Client: How does a nanobody grip a site where charged side chains crowd around a few greasy ones? My target is the PH domain of human Docking protein 3.

Target: PIKDGILYQQHVKFGKKCWRKVWALLYAGGPSGVARLESWEVRDGGLGAAGDRSAGPGRRGERRVIRLADCVSVLPADGESCPRDTGAFLLTTTERSHLLAAQHRQAWMGPICQLAF

Starting nanobody: QVQLQESGGGLVQAGGSLKLSCTASGLTFSDYDMGWFRQIARKKREFVASIDAGSGRTNYLDSVKGRFIISRDDAKNTLYLQMNSLKPEDTAVYYCAADKGSWGVIGYKTPIYWGQGTQVTVSS

Predicted starting complex, target first:
């Protein structure tokens, strides 16, 4: 991956919007697969070393993948309520709009835009 | 055709316990966020607890936290609610609910499925 770290991703259920802390990996594409953003939910008890996907304390939820070829836009989302010390941005694909938040949102938005467009 | 069938309701004395079950058919159970709601006579349906698909992350209404435990068994397509230390104010019809949920906003809506409800009555 060309970037990894903590993001917050919005999950909506029963009409309620919730922020979920995820570990995210940004791939430029190549032998390992297409350019994509992978993520999975971080549980209490912290992360494994360097994006470790193994079982044990801090087990992660289901992996999710956003293919960058599907991206239509990446925009700041300044009006959104978001986790403390983060800025929100909206990653829109052909199928849906993903609301994300990061401590340094431009550090994610820049590379994502460069890979998608 | 999606069906959710609750069971396990009944009459119990204050301080007692009940375990509710909800068996699902007609859907891929492991894909759904599951929840319990309750309706006290002539009031709006109230959220009680939920459990996420995949991660199993739970959420609870503040007044039941520590007393109720939501769980799921994806192999049996069954959702549970263990209700402990029951109080008369817990008296309600309890409904099982399934929502496919979403990460992000999708261009089409998926329905929330509801069971028929099971009565829980807590006497003092």
């Amino acid at each position: 991956p060309i970037k990894d770290g903590i993001l917050y991703q919005q999950h909506v259920k029963f009409g309620k919007k919730c922020w979920r802390k995820v570990w995210a990996l940004l791939y430029a594409g190549g032998p390992s697969g297409v350019a994509r953003l992978e993520s999975w939910e971080v549980r209490d008890g912290g992360l494994g070393a360097a994006g470790d996907r193994s079982a044990g304390p801090g087990r992660r939820g289901e992996r999710r993948v956003i293919r960058l070829a599907d991206c239509v836009s990446v925009l700041p989302a300044d009006g959104e309520s978001c986790p403390r010390d983060t800025g929100a941005f909206l990653l829109t694909t052909t199928e849906r709009s993903h609301l994300l938040a990061a401590q340094h949102r431009q550090a994610w938005m820049g590379p994502i835009c460069q890979l998608a467009f | 055709q999606v069906q959710l069938q609750e069971s396990g309701g009944g009459l119990v004395q204050a301080g007692g316990s009940l375990k509710l079950s909800c068996t699902a058919s007609g859907l891929t159970f492991s894909d759904y966020d599951m929840g319990w709601f309750r309706q006290i006579a002539r009031k709006k349906r109230e959220f009680v607890a939920s459990i996420d698909a995949g991660s199993g992350r739970t959420n609870y209404l503040d007044s039941v936290k520590g007393r109720f435990i939501i769980s799921r068994d994806d192999a049996k397509n069954t959702l549970y609610l263990q209700m402990n230390s029951l109080k008369p104010e817990d008296t309600a019809v309890y409904y099982c609910a399934a929502d496919k949920g979403s990460w992000g906003v999708i261009g089409y809506k998926t329905p929330i499925y509801w069971g028929q409800g099971t009565q829980v009555t807590v006497s003092s």

Consultant: It has to balance charge, packing and hydrogen bonds to exposed strands. All structures and binding effects here come from computation, not measurement. Numbering runs sequentially along each chain, without an antibody scheme. Each step is compared with the parent sequence, the best design so far.

Client: Take D99H with S102W in CDR3. D99 lies against target F14 and hydrogen-bonds to its backbone, while S102's backbone bonds to target H11 and V12.

Consultant: The pair is predicted to weaken binding greatly, and no reliable pose emerges. Either larger ring might crowd these backbone contacts.

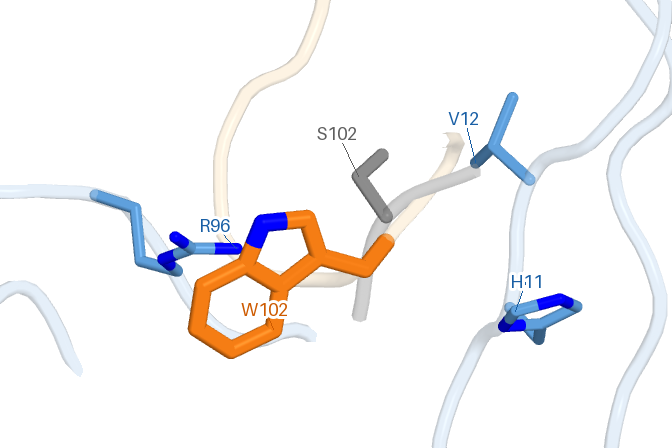
S102W overlaid on the parent's pose near target H11, V12 and R96, with the old side chain gray, the new orange and target residues blue. Each close-up shows one of several predicted models, with close polar atoms joined by dashes; the description keeps to bonds found in a majority of the models.

Client: What about D52E, R57I and V105I? In CDR2, D52 forms salt bridges with target K13 and R20, and R57 with target E41. In CDR3, V105 pairs backbones with target S97.

Consultant: Predicted affinity is far lower, and the placement is uncertain. Disturbed charge pairing is plausible, but the three swaps can't be separated.

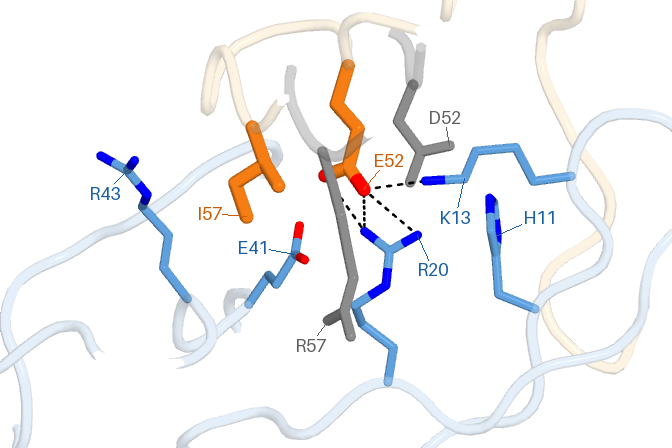
D52E and R57I near target K13, R20 and E41.

Client: And A97M with V105D? Binder A97 rests against target F14, and V105 has that backbone bond.

Consultant: This variant is much less likely to bind, by the model, and has no dependable pose. Methionine may crowd target F14, or aspartate may be costly to bury.

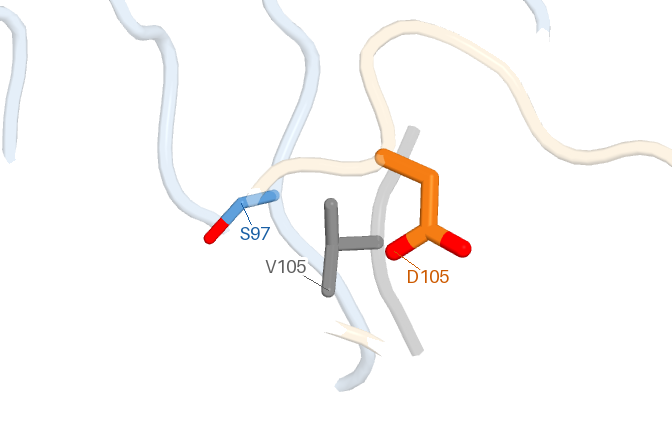
V105D beside target S97.

Client: Next come D33Y in CDR1 and G104D in CDR3. D33 hydrogen-bonds to target H11 and touches K13; G104 pairs backbones with target Q10.

Consultant: Predicted affinity is higher, so both enter the parent sequence. The pose shifts: Y33 lies against target H11 and K13, while D104 meets target R96 and bonds to the S97 backbone. Some earlier hydrogen bonds disappear. Aromatic packing and an acid beside arginine could both help.

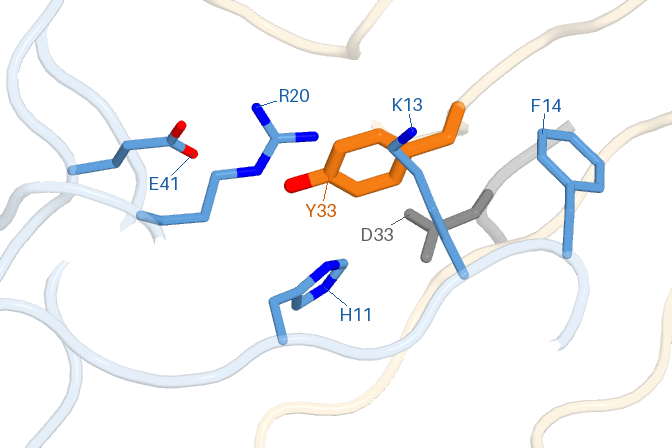
D33Y among target H11, K13, F14 and R20.

Client: How about D31T, S55G and P111K? D31 in CDR1 and S55 in CDR2 only graze target R59 and R43, respectively. P111 in CDR3 makes no lasting contact.

Consultant: Together they are predicted to strengthen binding, and all three carry forward. G55 just brushes target R60, and the other two have no persistent partner. Binder D104 and V105 gain packing while D52 loses its bridge to target K13, but the contacts don't clearly explain the gain.

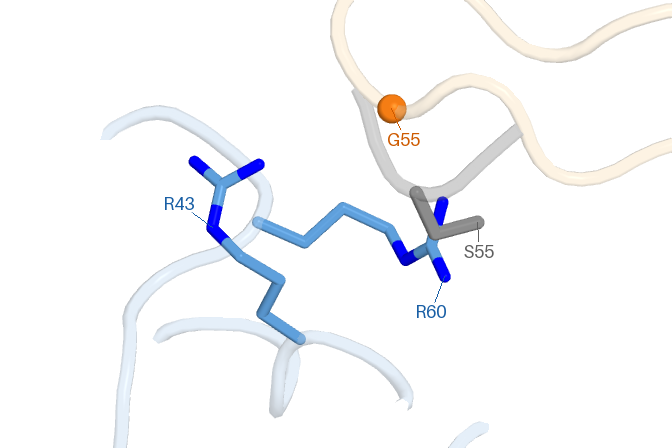
S55G near target R43 and R60.

Client: Then G56V, D99K and D104G? G56 in CDR2 skims target R60, D99 holds target F14, and D104 contacts target R96 and S97.

Consultant: Binding is predicted to weaken sharply, with no trustworthy pose. Losing two acids and adding lysine may suit this basic surface poorly.

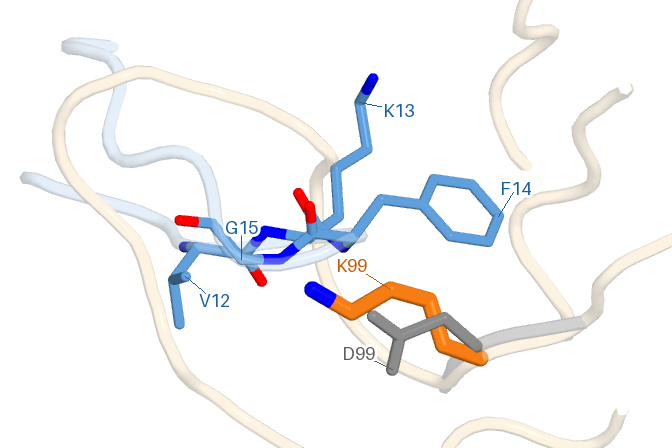
D99K overlaid on the parent's pose near target K13, F14 and G15.

Client: Consider D52W with G56S. D52 now bridges to target R20 but sits near the like-charged E41, and G56 hardly reaches the target.

Consultant: Predicted affinity is essentially unchanged, so the parent sequence stays. W52 spreads over target K13, R20, E41 and R60, and S56 hydrogen-bonds to R60. These contacts may merely offset the lost salt bridge.

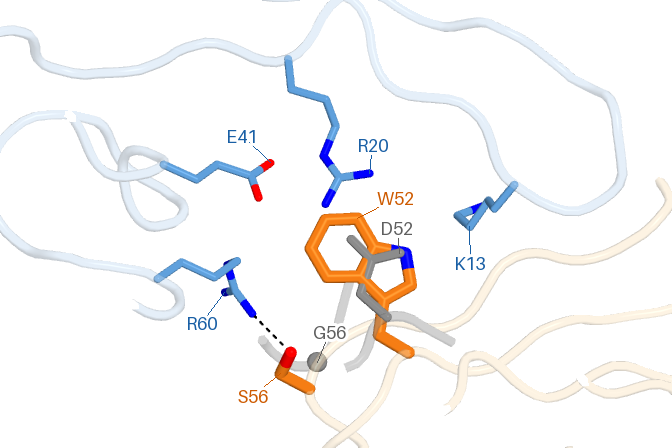
D52W and G56S with target K13, R20, E41 and R60.

Client: What of D99Q, G101L and S102Y, all in CDR3? D99 holds target F14, G101 lightly touches target H11 through K13, and S102 bonds along that strand.

Consultant: By the model, this design is far less likely to bind, and its pose is unresolved. Three larger residues may overfill a close-fitting stretch.

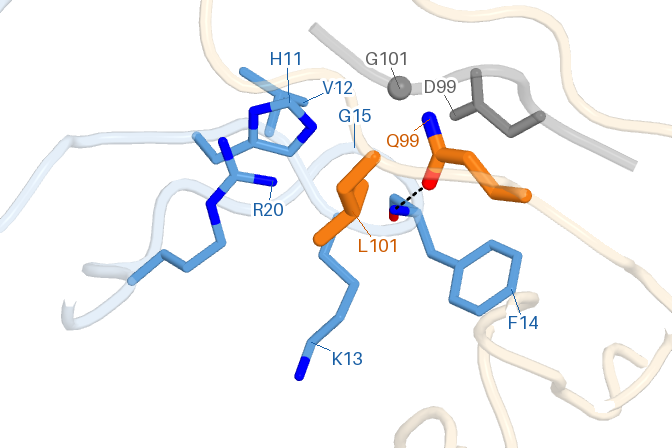
D99Q and G101L along target H11 to G15.

Client: Suppose we take G35L, D99W and V105I. G35, at the end of CDR1, grazes target F14 alongside D99. V105 now lies against target Q10, H11 and V12.

Consultant: Predicted affinity falls steeply, without a credible pose. Leucine and tryptophan might fill the space that target F14 needs.

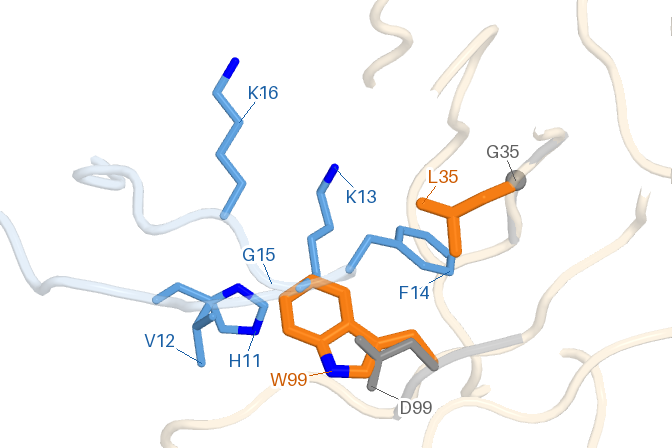
D99W and G35L overlaid on the parent's pose around target F14.

Client: And G101L with W103Y? G101 is barely in contact, whereas W103 in CDR3 covers target Q9, H11, R20 and R64.

Consultant: These are predicted to weaken binding greatly, though a pose persists. L101 meets target H11. Y103 hydrogen-bonds to target R64 but no longer covers R20, and binder Y33 and S102 lose contacts with target H11. The smaller ring, a wedging leucine or both could be responsible.

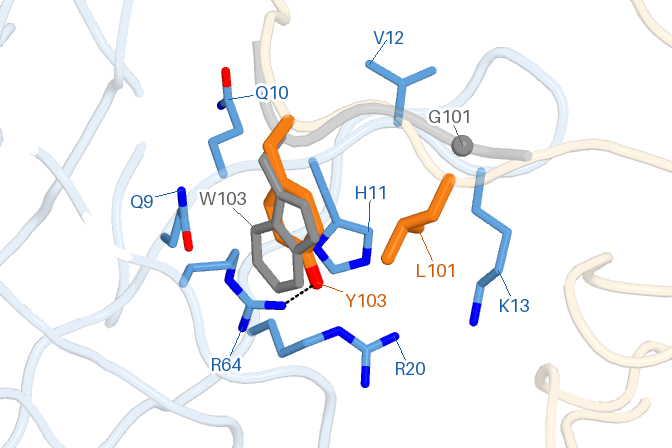
W103Y and G101L near target Q9, H11, R20 and R64.

Client: Now D104S and I106Y in CDR3. D104 contacts target R96 and S97, and I106 rests on target L90 and S97.

Consultant: The design is less likely to bind, by the model. S104 still touches target R96 but loses the bond to the S97 backbone. Y106 keeps target L90 and hydrogen-bonds to E80, which perhaps can't repay the loss of the aspartate.

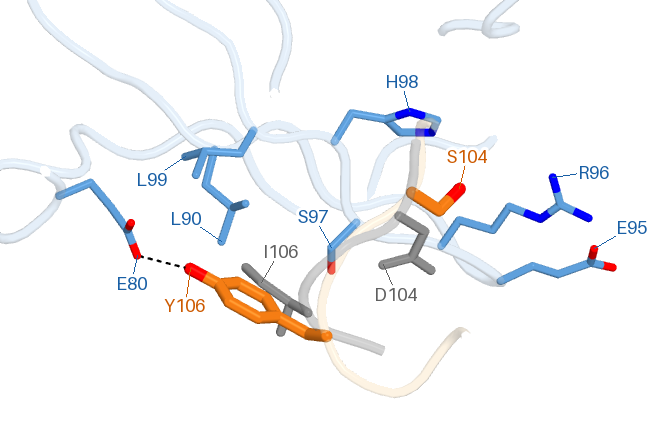
D104S and I106Y near target E80, L90, R96 and S97.

Client: What happens with D99W and I112V? Both original CDR3 residues press against target F14.

Consultant: Predicted affinity is much lower, and no convincing pose forms. Both swaps reshape the pocket around that ring, and tryptophan also removes the carboxylate that bonds to its backbone.

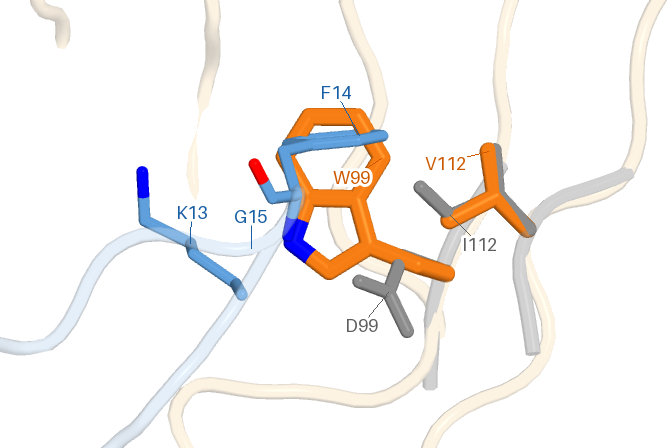
D99W and I112V overlaid on the parent's pose around target F14.

Client: How do D52Y and V105T fare? D52 pairs with target R20, and V105 sits on target Q10, H11 and V12.

Consultant: They are predicted to strengthen binding and join the parent sequence. Y52 lies against target K13 and R20, and binder Y33 gains a hydrogen bond to R20. T105 keeps valine's packing and adds a hydrogen bond to target Q10, so a similar shape with a hydroxyl may suit this spot. Since W52 with S56 brings no predicted gain, an aromatic at 52 isn't necessarily the cause.

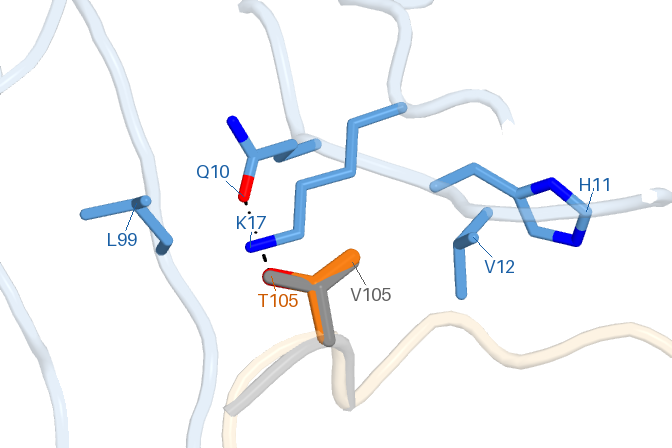
V105T beside target Q10, H11 and V12.

Client: Take S102L, D104Q and Y108K in CDR3. S102 bonds to target H11 and V12, D104 meets target R96 and S97, and Y108 leans on V12.

Consultant: The model makes this much less likely to bind. L102 keeps its backbone bonds, but Q104 turns to target Q10 and L99, and K108 leaves target V12, just grazing E95. Binder T105 loses target Q10, possibly displaced by the glutamine.

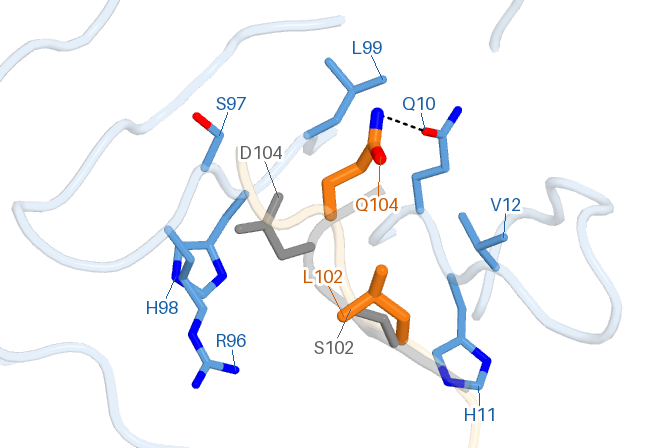
D104Q and S102L near target Q10, V12, R96 and L99.

Client: And R57Y with G101A? R57 now forms a salt bridge with target D44, and G101 skims target H11 through K13.

Consultant: A large drop in affinity is predicted, with no settled pose. Tyrosine can't replace the charge pair, and even a methyl at 101 may be awkward.

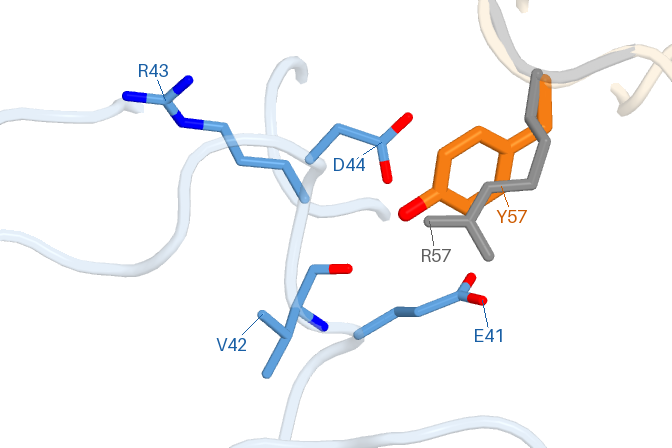
R57Y overlaid on the parent's pose near target E41 and D44.

Client: What about D99V with G101L? D99 still holds target F14, and G101 lies beside the preceding strand.

Consultant: Again the swaps are predicted to weaken binding severely, leaving the pose undefined. Valine's side chain can't hydrogen-bond to the target backbone, and leucine may add strain.

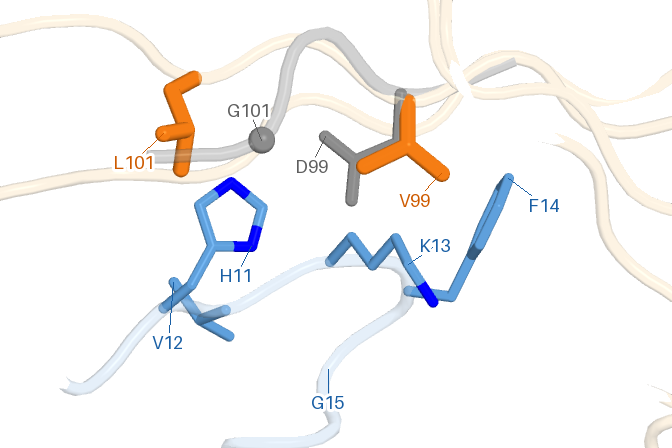
D99V and G101L overlaid on the parent's pose along target H11 to G15.

Client: Which design comes out best?

Consultant: The one carrying D31T, D33Y, D52Y, S55G, G104D, V105T and P111K. Its predicted affinity is far higher than the starting nanobody's, and its modelled interface is confident.

Final sequence: QVQLQESGGGLVQAGGSLKLSCTASGLTFSTYYMGWFRQIARKKREFVASIYAGGGRTNYLDSVKGRFIISRDDAKNTLYLQMNSLKPEDTAVYYCAADKGSWDTIGYKTKIYWGQGTQVTVSS

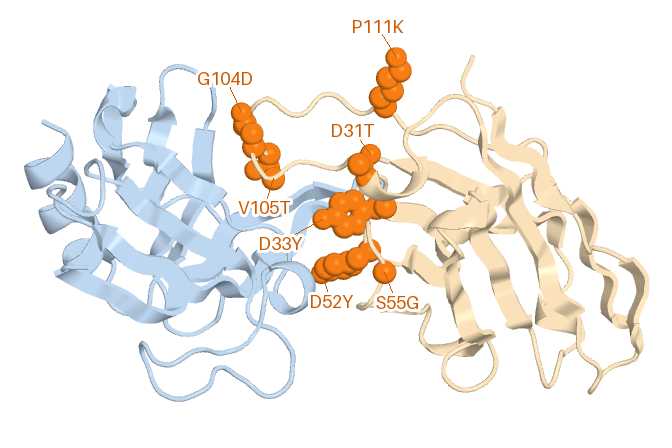
The final complex, with target pale blue, binder pale orange and side chains that differ from the start as orange spheres.

Client: So what does this target want from a binder?

Consultant: The predictions favor enclosing target F14 with binder Y33, F37, A97 and I112, while D99 bonds to its backbone. Along target Q9 to V12, they favor compact G101 and S102, a broad tryptophan at 103, threonine at 105 and tyrosine at 108. Binder tyrosines 33 and 52 cover target K13 and R20, R57 pairs with target D44, D104 meets target R96 and S97, and hydrophobic I106 rests on target L90.

They argue against replacing binder D99 or D104, enlarging 101 or 102, and crowding target F14. Every step combines swaps, so these preferences are inferred from patterns and none is isolated.